The target is an FAD-binding PCMH-type domain-containing protein from Pseudomonadota; the chain shown may be only one of its domains. The binder is a designed miniprotein of 81 residues.

Target sequence: MGDLQVRNRGTIGGSVANNDPAADYPAASLALGATINTDQRSISADDFFTGLFETALGEGEIVTSVSFPTPDKAAYVKFPNPATRYALVGVFVASGSDGVRVAVTGAGQNGVFRAEALESTLNGNFSANALDGVSVSPDGLATDIHAAADYRAHLIGVMAKRAVDACS

Starting binder sequence: MDVLERLGIEVVGVTDDEPTLRLTKSFDEIQAIAAEIAKESGKTSVVFELAIEKPNGKSELLTFRFDADGIITITKEPLDN

Co-folded model of the target and the binder:
């Protein structure tokens, strides 16, 4: 085991940085039910991702931070794409007071999305075994030189099971 | 510089319901910094814990794990006083 333990006591505080964290991990923002804070306003993650490589940001608007309620448990697992630095499929699962959210990146024709069938199943039984009978539809998934939509659908199921196991 | 500041993780909005965290760095940056911290200590992963005291006097322990495989986990459990 190679873990380094770091313990801190959390307090209310804040600083502003000129970063765009939501652009790098859209799945995390959606799964955590995050709020995207900009130099001008706050935008819910559900409203922020408007299409592939498109967001709700206006001209000159900069993301300064991403805020999220703390989940009870969450995990992010990805299947890497060796041809790029982005995941072929990334799945972020989060369980909290509002139920289970499952967000998928790298696979959708229109970018990041929530996998409602997986969410419904995990709300009833938060276990990898509950997902054994769930078929992920290839409808709306990308087909390109890296992978076909049906392979991406398969990977979504595999990554979701791994994410549930990782945070259980 | 402490680990929270280095990772760009801030605790904001501590209520009796659920505390809110704020990230001022991207997940790619946070993962890279976590990997750097692990390497500096001769480790392959980092487990980062936050003990958060709520206004009602109850505390919660939030645990982040950043594994070498790029897996991120977050768990939260009661922390009795």

The site on the target combines strands, loops and a little helix. Target Phe68, Tyr25, Tyr76 and Val77 offer hydrophobic surface, while target Asp24, Asp72, Lys78 and Arg85 bring charge. The starting binder laid two of its strands against target strands. Its second strand, around Leu21, ran beside target Val66 to Thr70, and its fifth, from Ile71 to Lys76, ran beside target Asp72 to Tyr76. The start of its second helix sat near target Asp24 and Tyr25.

Every structure and every verdict below was computed; nothing here has been tested at the bench. Each mutant carried one swap and was compared with the parent sequence, meaning the best design up to that point.

### Mutant 1: G13A

Gly13 sat in the binder's first strand and made no steady contact with the target. The swap added a single methyl group.

By the score, the mutant was level with the parent sequence, which stayed as it was. Ala13 made no steady contact either, so a small change away from the interface probably had little to act on.

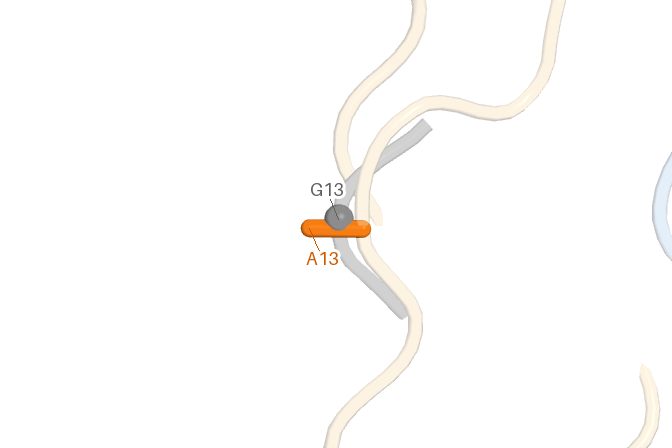
Close-up of G13A, with the old side chain gray and the new one orange; no target residue is near enough to be drawn in blue. The close-ups each come from a single predicted structure, whose polar contacts are dashed; some don't hold up in repeat predictions, and the text doesn't count them.

### Mutant 2: T20Y

Thr20, in the binder's second strand, lightly touched target Ser67, Phe68 and Pro69. The swap put a large aromatic ring in place of a small polar side chain.

The mutant was inferior by the score, and the parent sequence was kept. Tyr20 did pack against target Phe68 and Pro69, but neighboring Pro19 lost a backbone hydrogen bond to target Thr70. The bulkier ring may have disturbed the strand beside it.

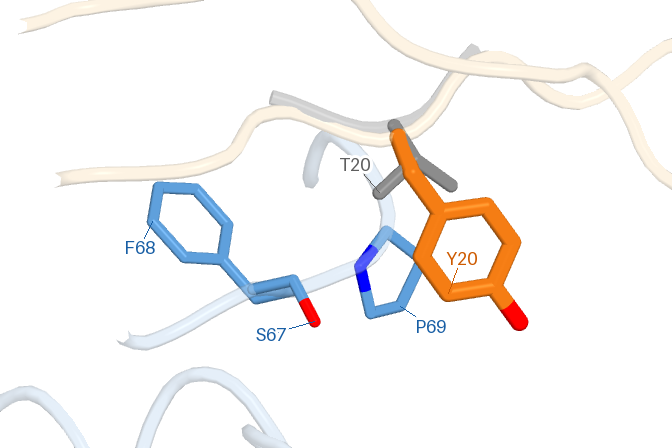
Close-up of T20Y beside target Ser67, Phe68 and Pro69.

### Mutant 3: E18F

Glu18 opened the same binder strand, packing on target Pro69 and hydrogen bonding to target Ser97. The swap exchanged a flexible, charged side chain for a rigid aromatic one.

This was expected to be a far weaker binder, so the parent sequence stood. Phe18 packed on target Phe68 and Pro69, and Pro19 gained packing on target Thr70, but the hydrogen bond to Ser97 was gone and the binder had shifted. A bulky, rigid ring may have fitted poorly here, though the shift leaves that tentative.

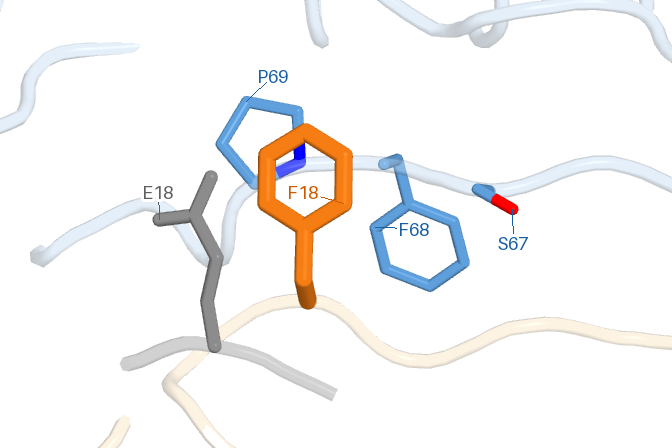
Close-up of E18F beside target Ser67, Phe68 and Pro69, with the old binder laid onto the new pose.

### Mutant 4: S26A

Ser26 lay in the loop leading into the binder's second helix, just grazing target Asp24. The swap removed its hydroxyl group and little else.

By the score, the mutant was far inferior, and the parent sequence did not change. No reliable placement of the mutant on the target was predicted, so its new contacts cannot be read. The slight contact made by Ser26 does not explain so large a drop.

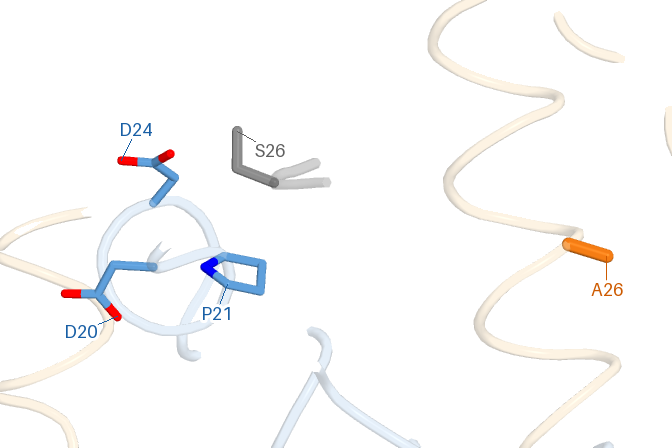
Close-up of S26A near target Asp20, Pro21 and Asp24, with the mutant laid onto the earlier pose.

### Mutant 5: K76E

Lys76, in the binder's fifth strand, was busy. Its side chain hydrogen bonded to target Thr70, including that residue's backbone, packed on target Pro71 and Asp72, and formed a salt bridge with Asp72. Its backbone also paired with Asp72. The swap reversed the charge.

The mutant was expected to be a much weaker binder, and the parent sequence was retained. Glu76 kept the backbone pairing and a hydrogen bond to Thr70, and Pro19 gained packing on Thr70. The salt bridge, however, had become two negative charges side by side, and their repulsion is the likely reason for the loss.

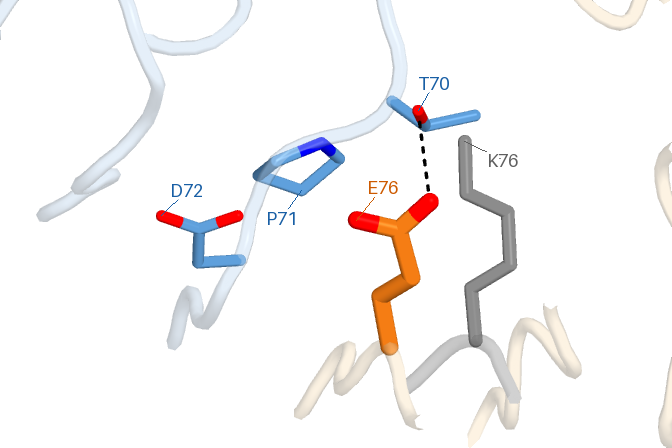
Close-up of K76E beside target Thr70, Pro71 and Asp72.

### Mutant 6: D28S

Asp28, near the start of the binder's second helix, sat close to target Asp24, negative beside negative. The swap replaced it with a small, neutral side chain.

The score barely separated the two, so the parent sequence remained. Ser28 touched target Asp24 only lightly. Removing the like charge was evidently not enough by itself to lift the prediction.

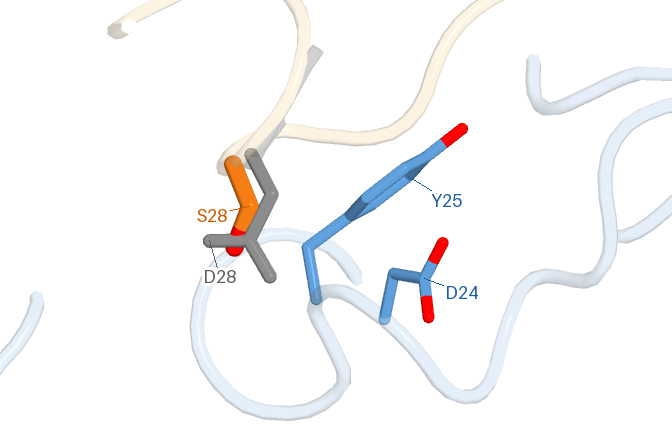
Close-up of D28S beside target Asp24 and Tyr25.

### Mutant 7: L21K

Leu21 sat in the middle of the binder's second strand, its side chain packed on target Phe68 and Thr70 and its backbone paired with Phe68. The swap put a long, positively charged side chain there.

A far weaker binder was expected, and the parent sequence carried on unchanged. The predicted placement was too uncertain to give new contacts. A charged group where leucine had met an aromatic ring is the probable cause.

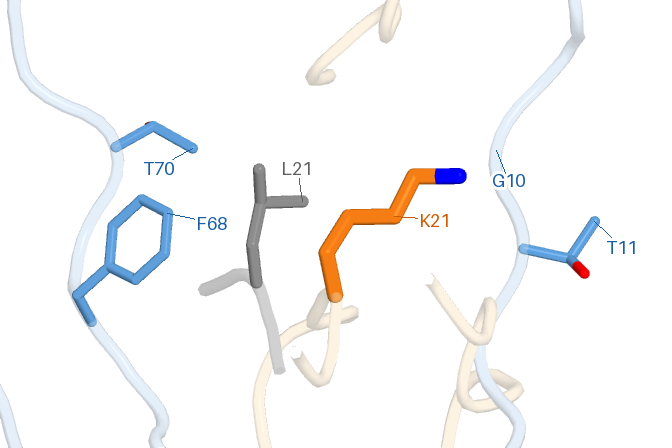
Close-up of L21K near target Gly10, Thr11, Phe68 and Thr70, with the mutant laid onto the earlier pose.

### Mutant 8: P19V

Pro19, between Glu18 and Thr20, met target Thr70 through backbone hydrogen bonds. The swap brought in valine, a branched hydrophobic residue common in strands.

The mutant was superior by the score and became the new parent sequence. The binder shifted: Val19 now paired with target Phe68 and packed on it, while Asp17 took up the pairing with Thr70. Glu18 moved onto target Ser67 and Phe68, giving up Pro69 and its hydrogen bond to Ser97, and Leu21 lost its pairing with Phe68. Valine probably suits a paired strand better than proline, whose ring restricts the backbone.

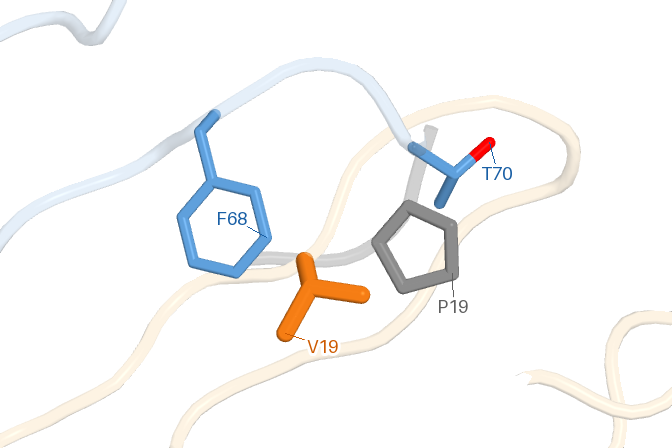
Close-up of P19V beside target Phe68 and Thr70, with the old binder laid onto the new pose.

### Mutant 9: E18M

In the new parent sequence, Glu18 packed on target Ser67 and Phe68. The swap traded its charge for a flexible hydrophobic side chain.

The two were about equal by the score, and the parent sequence was kept. Met18 held both contacts and added target Pro69. Its flexibility may have let it settle without disruption, but the extra contact brought no predicted gain.

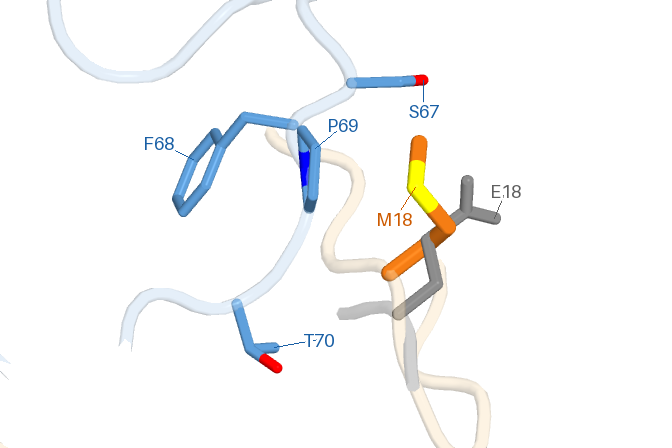
Close-up of E18M beside target Ser67, Phe68, Pro69 and Thr70.

### Mutant 10: K76Q

Lys76 still had its full set of contacts: hydrogen bonds to target Thr70, packing on Pro71 and Asp72, and both backbone pairing and a salt bridge with Asp72. The swap kept a polar side chain but removed the charge.

This mutant was expected to be a weaker binder, and the parent sequence held. Gln76 kept only the backbone pairing and packing with Asp72. Elsewhere, Arg22 lost a hydrogen bond to the backbone of target Thr64, and Ile52 lost packing on Thr70. Losing the positive charge opposite Asp72 is a likely contributor.

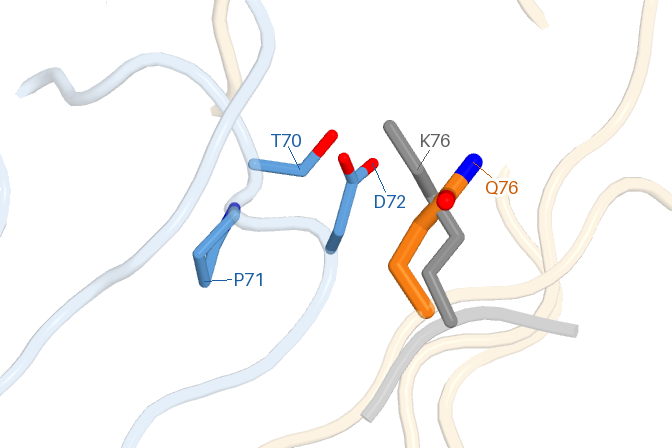
Close-up of K76Q beside target Thr70, Pro71 and Asp72.

### Mutant 11: D28F

Asp28 now had mixed surroundings: target Asp24 close by with the same charge, a salt bridge with target Lys78, and packing on target Arg85. The swap introduced an uncharged aromatic ring.

Neither sequence stood out by the score, so the parent sequence stayed. Phe28 kept the packing on Arg85 but lost the salt bridge, and the binder shifted somewhat. Losing an attraction and a repulsion together may have roughly balanced out.

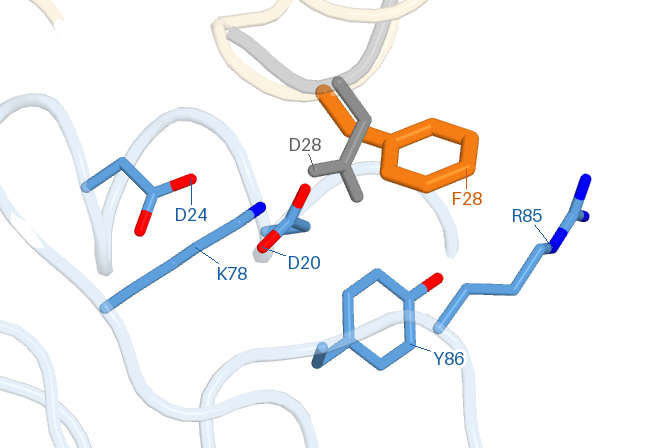
Close-up of D28F near target Asp20, Asp24, Lys78, Arg85 and Tyr86.

### Mutant 12: K76R

The swap at Lys76 this time kept the positive charge, on a larger side chain. The lysine's hydrogen bonds to target Thr70 and salt bridge with target Asp72 were at stake.

The mutant matched the parent sequence by the score and did not replace it. Arg76 kept the salt bridge, the backbone pairing, and the packing on Pro71 and Asp72. It exchanged the hydrogen bonds to Thr70 for one to the backbone of Pro71. Keeping the charge probably preserved what mattered most.

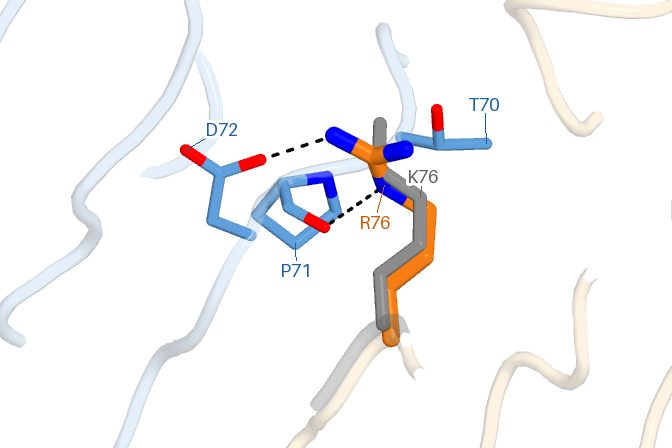
Close-up of K76R beside target Thr70, Pro71 and Asp72.

### Mutant 13: I74Y

Ile74, in the binder's fifth strand, packed on target Leu32 and Pro71 while its backbone paired with target Ala74. The swap introduced a larger ring bearing a hydroxyl group.

By the score, the mutant was inferior, leaving the parent sequence in place. Tyr74 kept the pairing, packed on Pro71, Lys73 and Ala74, and hydrogen bonded to the backbone of Pro71, but it no longer reached Leu32. Val19 also lost its packing on Phe68, Arg22 lost its hydrogen bond to the backbone of Thr64, and Glu18 moved from Ser67 to Pro69. The larger side chain may have cost more fit than its new contacts returned.

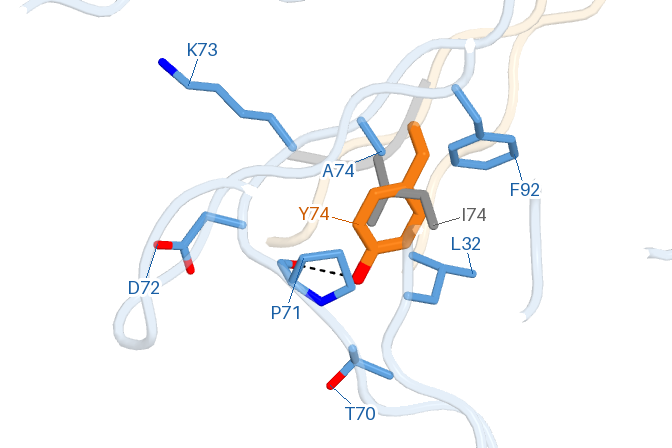
Close-up of I74Y near target Leu32, Thr70, Pro71, Asp72, Lys73, Ala74 and Phe92.

### Mutant 14: D28E

Asp28 was still near target Asp24, bridged to Lys78 and packed on Arg85. The swap kept the negative charge and lengthened the side chain.

The mutant was expected to be a stronger binder and became the parent sequence. Glu28 only lightly touched target Arg85 and Tyr86, and the salt bridge with Lys78 was gone. Nearby, Ser26 gained packing on Asp24 and Ile30 on Tyr25, while Phe27 lost packing on Asp24. These contacts do not clearly explain the gain; moving away from Asp24 cannot be the whole story, since neutral swaps here had brought none.

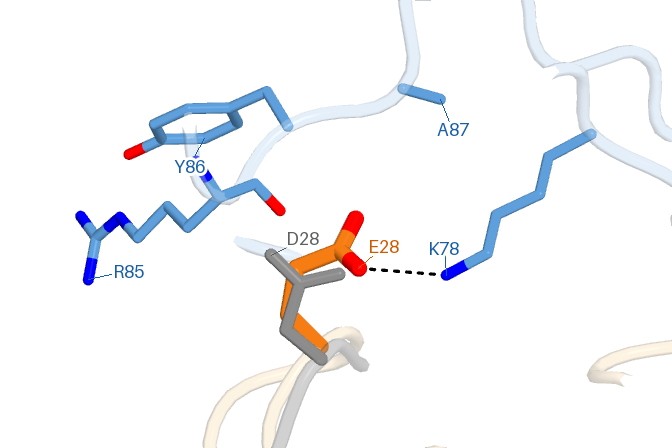
Close-up of D28E near target Lys78, Arg85, Tyr86 and Ala87, with the old binder laid onto the new pose.

### Mutant 15: I71T

Ile71, at the start of the binder's fifth strand, packed on target Val77. The swap made the side chain smaller and more polar.

There was little to choose between them by the score, and the parent sequence was kept. Thr71 made only light contact with target Tyr76, Val77 and Ala166. This edge of the interface seems to tolerate a modest loss of packing.

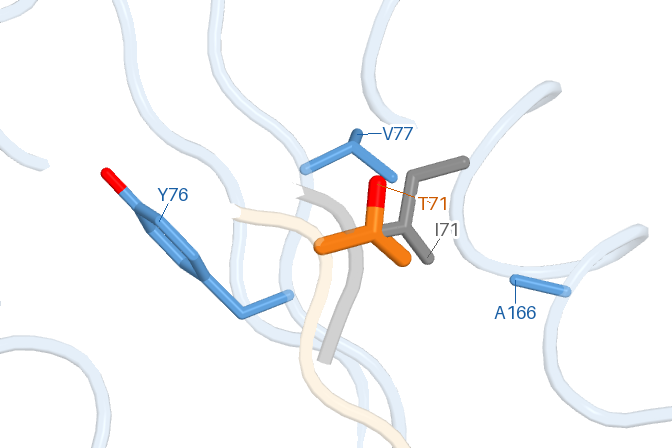
Close-up of I71T beside target Tyr76, Val77 and Ala166.

### Mutant 16: T73D

Thr73, in the same binder strand, packed on target Ala166. The swap introduced a negative charge.

The mutant was far inferior by the score, so the parent sequence remained. The binder took a different pose, in which Asp73 only brushed target Ala74. Placing a charge against a nonpolar alanine is a plausible cause.

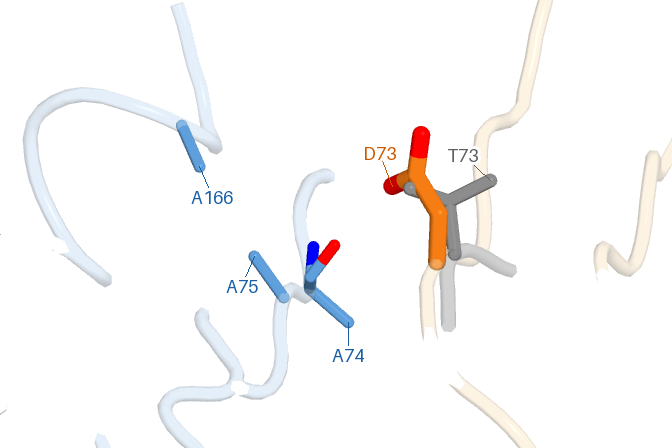
Close-up of T73D near target Ala74, Ala75 and Ala166.

### Mutant 17: K25R

Lys25, in the loop before the binder's second helix, made a hydrogen bond to target Tyr25 through its backbone. The swap exchanged one positive side chain for another.

No meaningful difference was predicted, and the parent sequence stayed. Arg25 made the same backbone hydrogen bond, which probably explains why the side chain mattered so little.

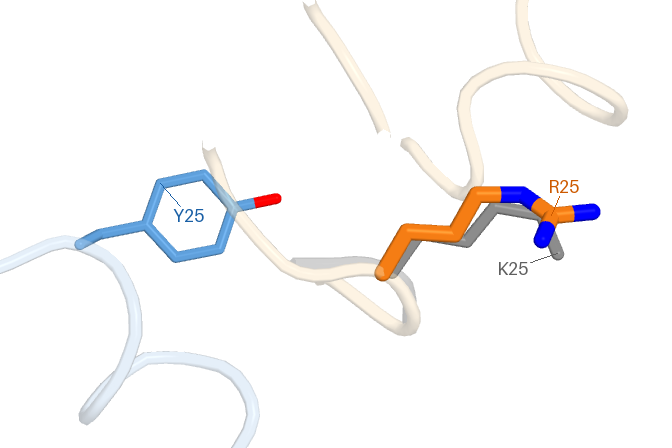
Close-up of K25R beside target Tyr25.

### Mutant 18: S41N

Ser41, in the binder's second helix, lightly touched target Leu4. The swap brought a slightly larger polar side chain.

The mutant was again on a par with the parent sequence, which was not replaced. Asn41 made no steady contact, and so slight a contact was probably worth little.

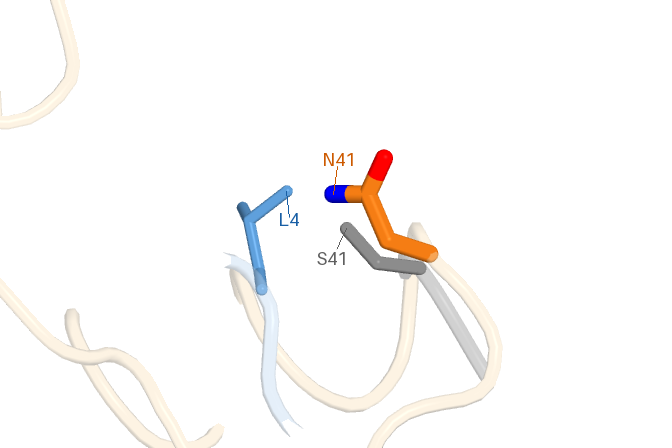
Close-up of S41N beside target Leu4.

### The best sequence and its lessons

The best design was the starting sequence with P19V + D28E. It was expected to be a far stronger binder than the start, with a confidently predicted interface.

Final binder sequence: MDVLERLGIEVVGVTDDEVTLRLTKSFEEIQAIAAEIAKESGKTSVVFELAIEKPNGKSELLTFRFDADGIITITKEPLDN

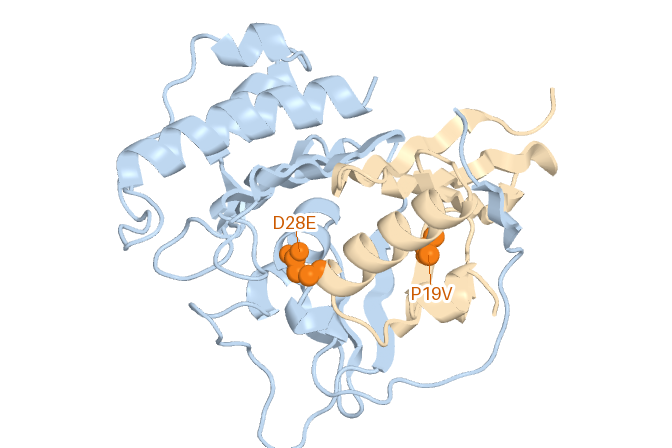
The whole final complex, with the target pale blue, the binder pale orange and the side chains that differ from the start shown as orange spheres.

The predictions favored a binder that pairs strands with this target and matches its chemistry locally. Across from target Phe68, they favored hydrophobic side chains: leucine at binder position 21, where lysine did great harm, and valine at 19, where it improved on proline. Position 18 accepted glutamate or methionine once Val19 was in place; phenylalanine fared badly there, though it was tried only before that change. Tyrosine at 20, also tried only in the starting sequence, was worse than threonine.

Beside target Asp72, binder position 76 called for a positive charge. Lysine and arginine were equivalent, neutral glutamine was worse, and negative glutamate was far worse. Isoleucine at 74 suited target Leu32 and Pro71 better than tyrosine did, and position 73, against target Ala166, was no place for aspartate.

Near target Asp24, serine at 26 was strongly favored over alanine, for reasons the contacts do not reveal. Glutamate was the best choice tried at 28, while aspartate, serine and phenylalanine gave similar results in the sequences where they were compared. The single swaps tried at 13, 25, 41 and 71 changed little, so those positions appear more forgiving.

For this target, then, the predictions favor keeping the strand pairing intact, meeting Phe68 with compact hydrophobic side chains, and answering Asp72 with a positive charge. They advise against charge on nonpolar patches, negative charge beside Asp72, and bulky rings forced into the paired strands.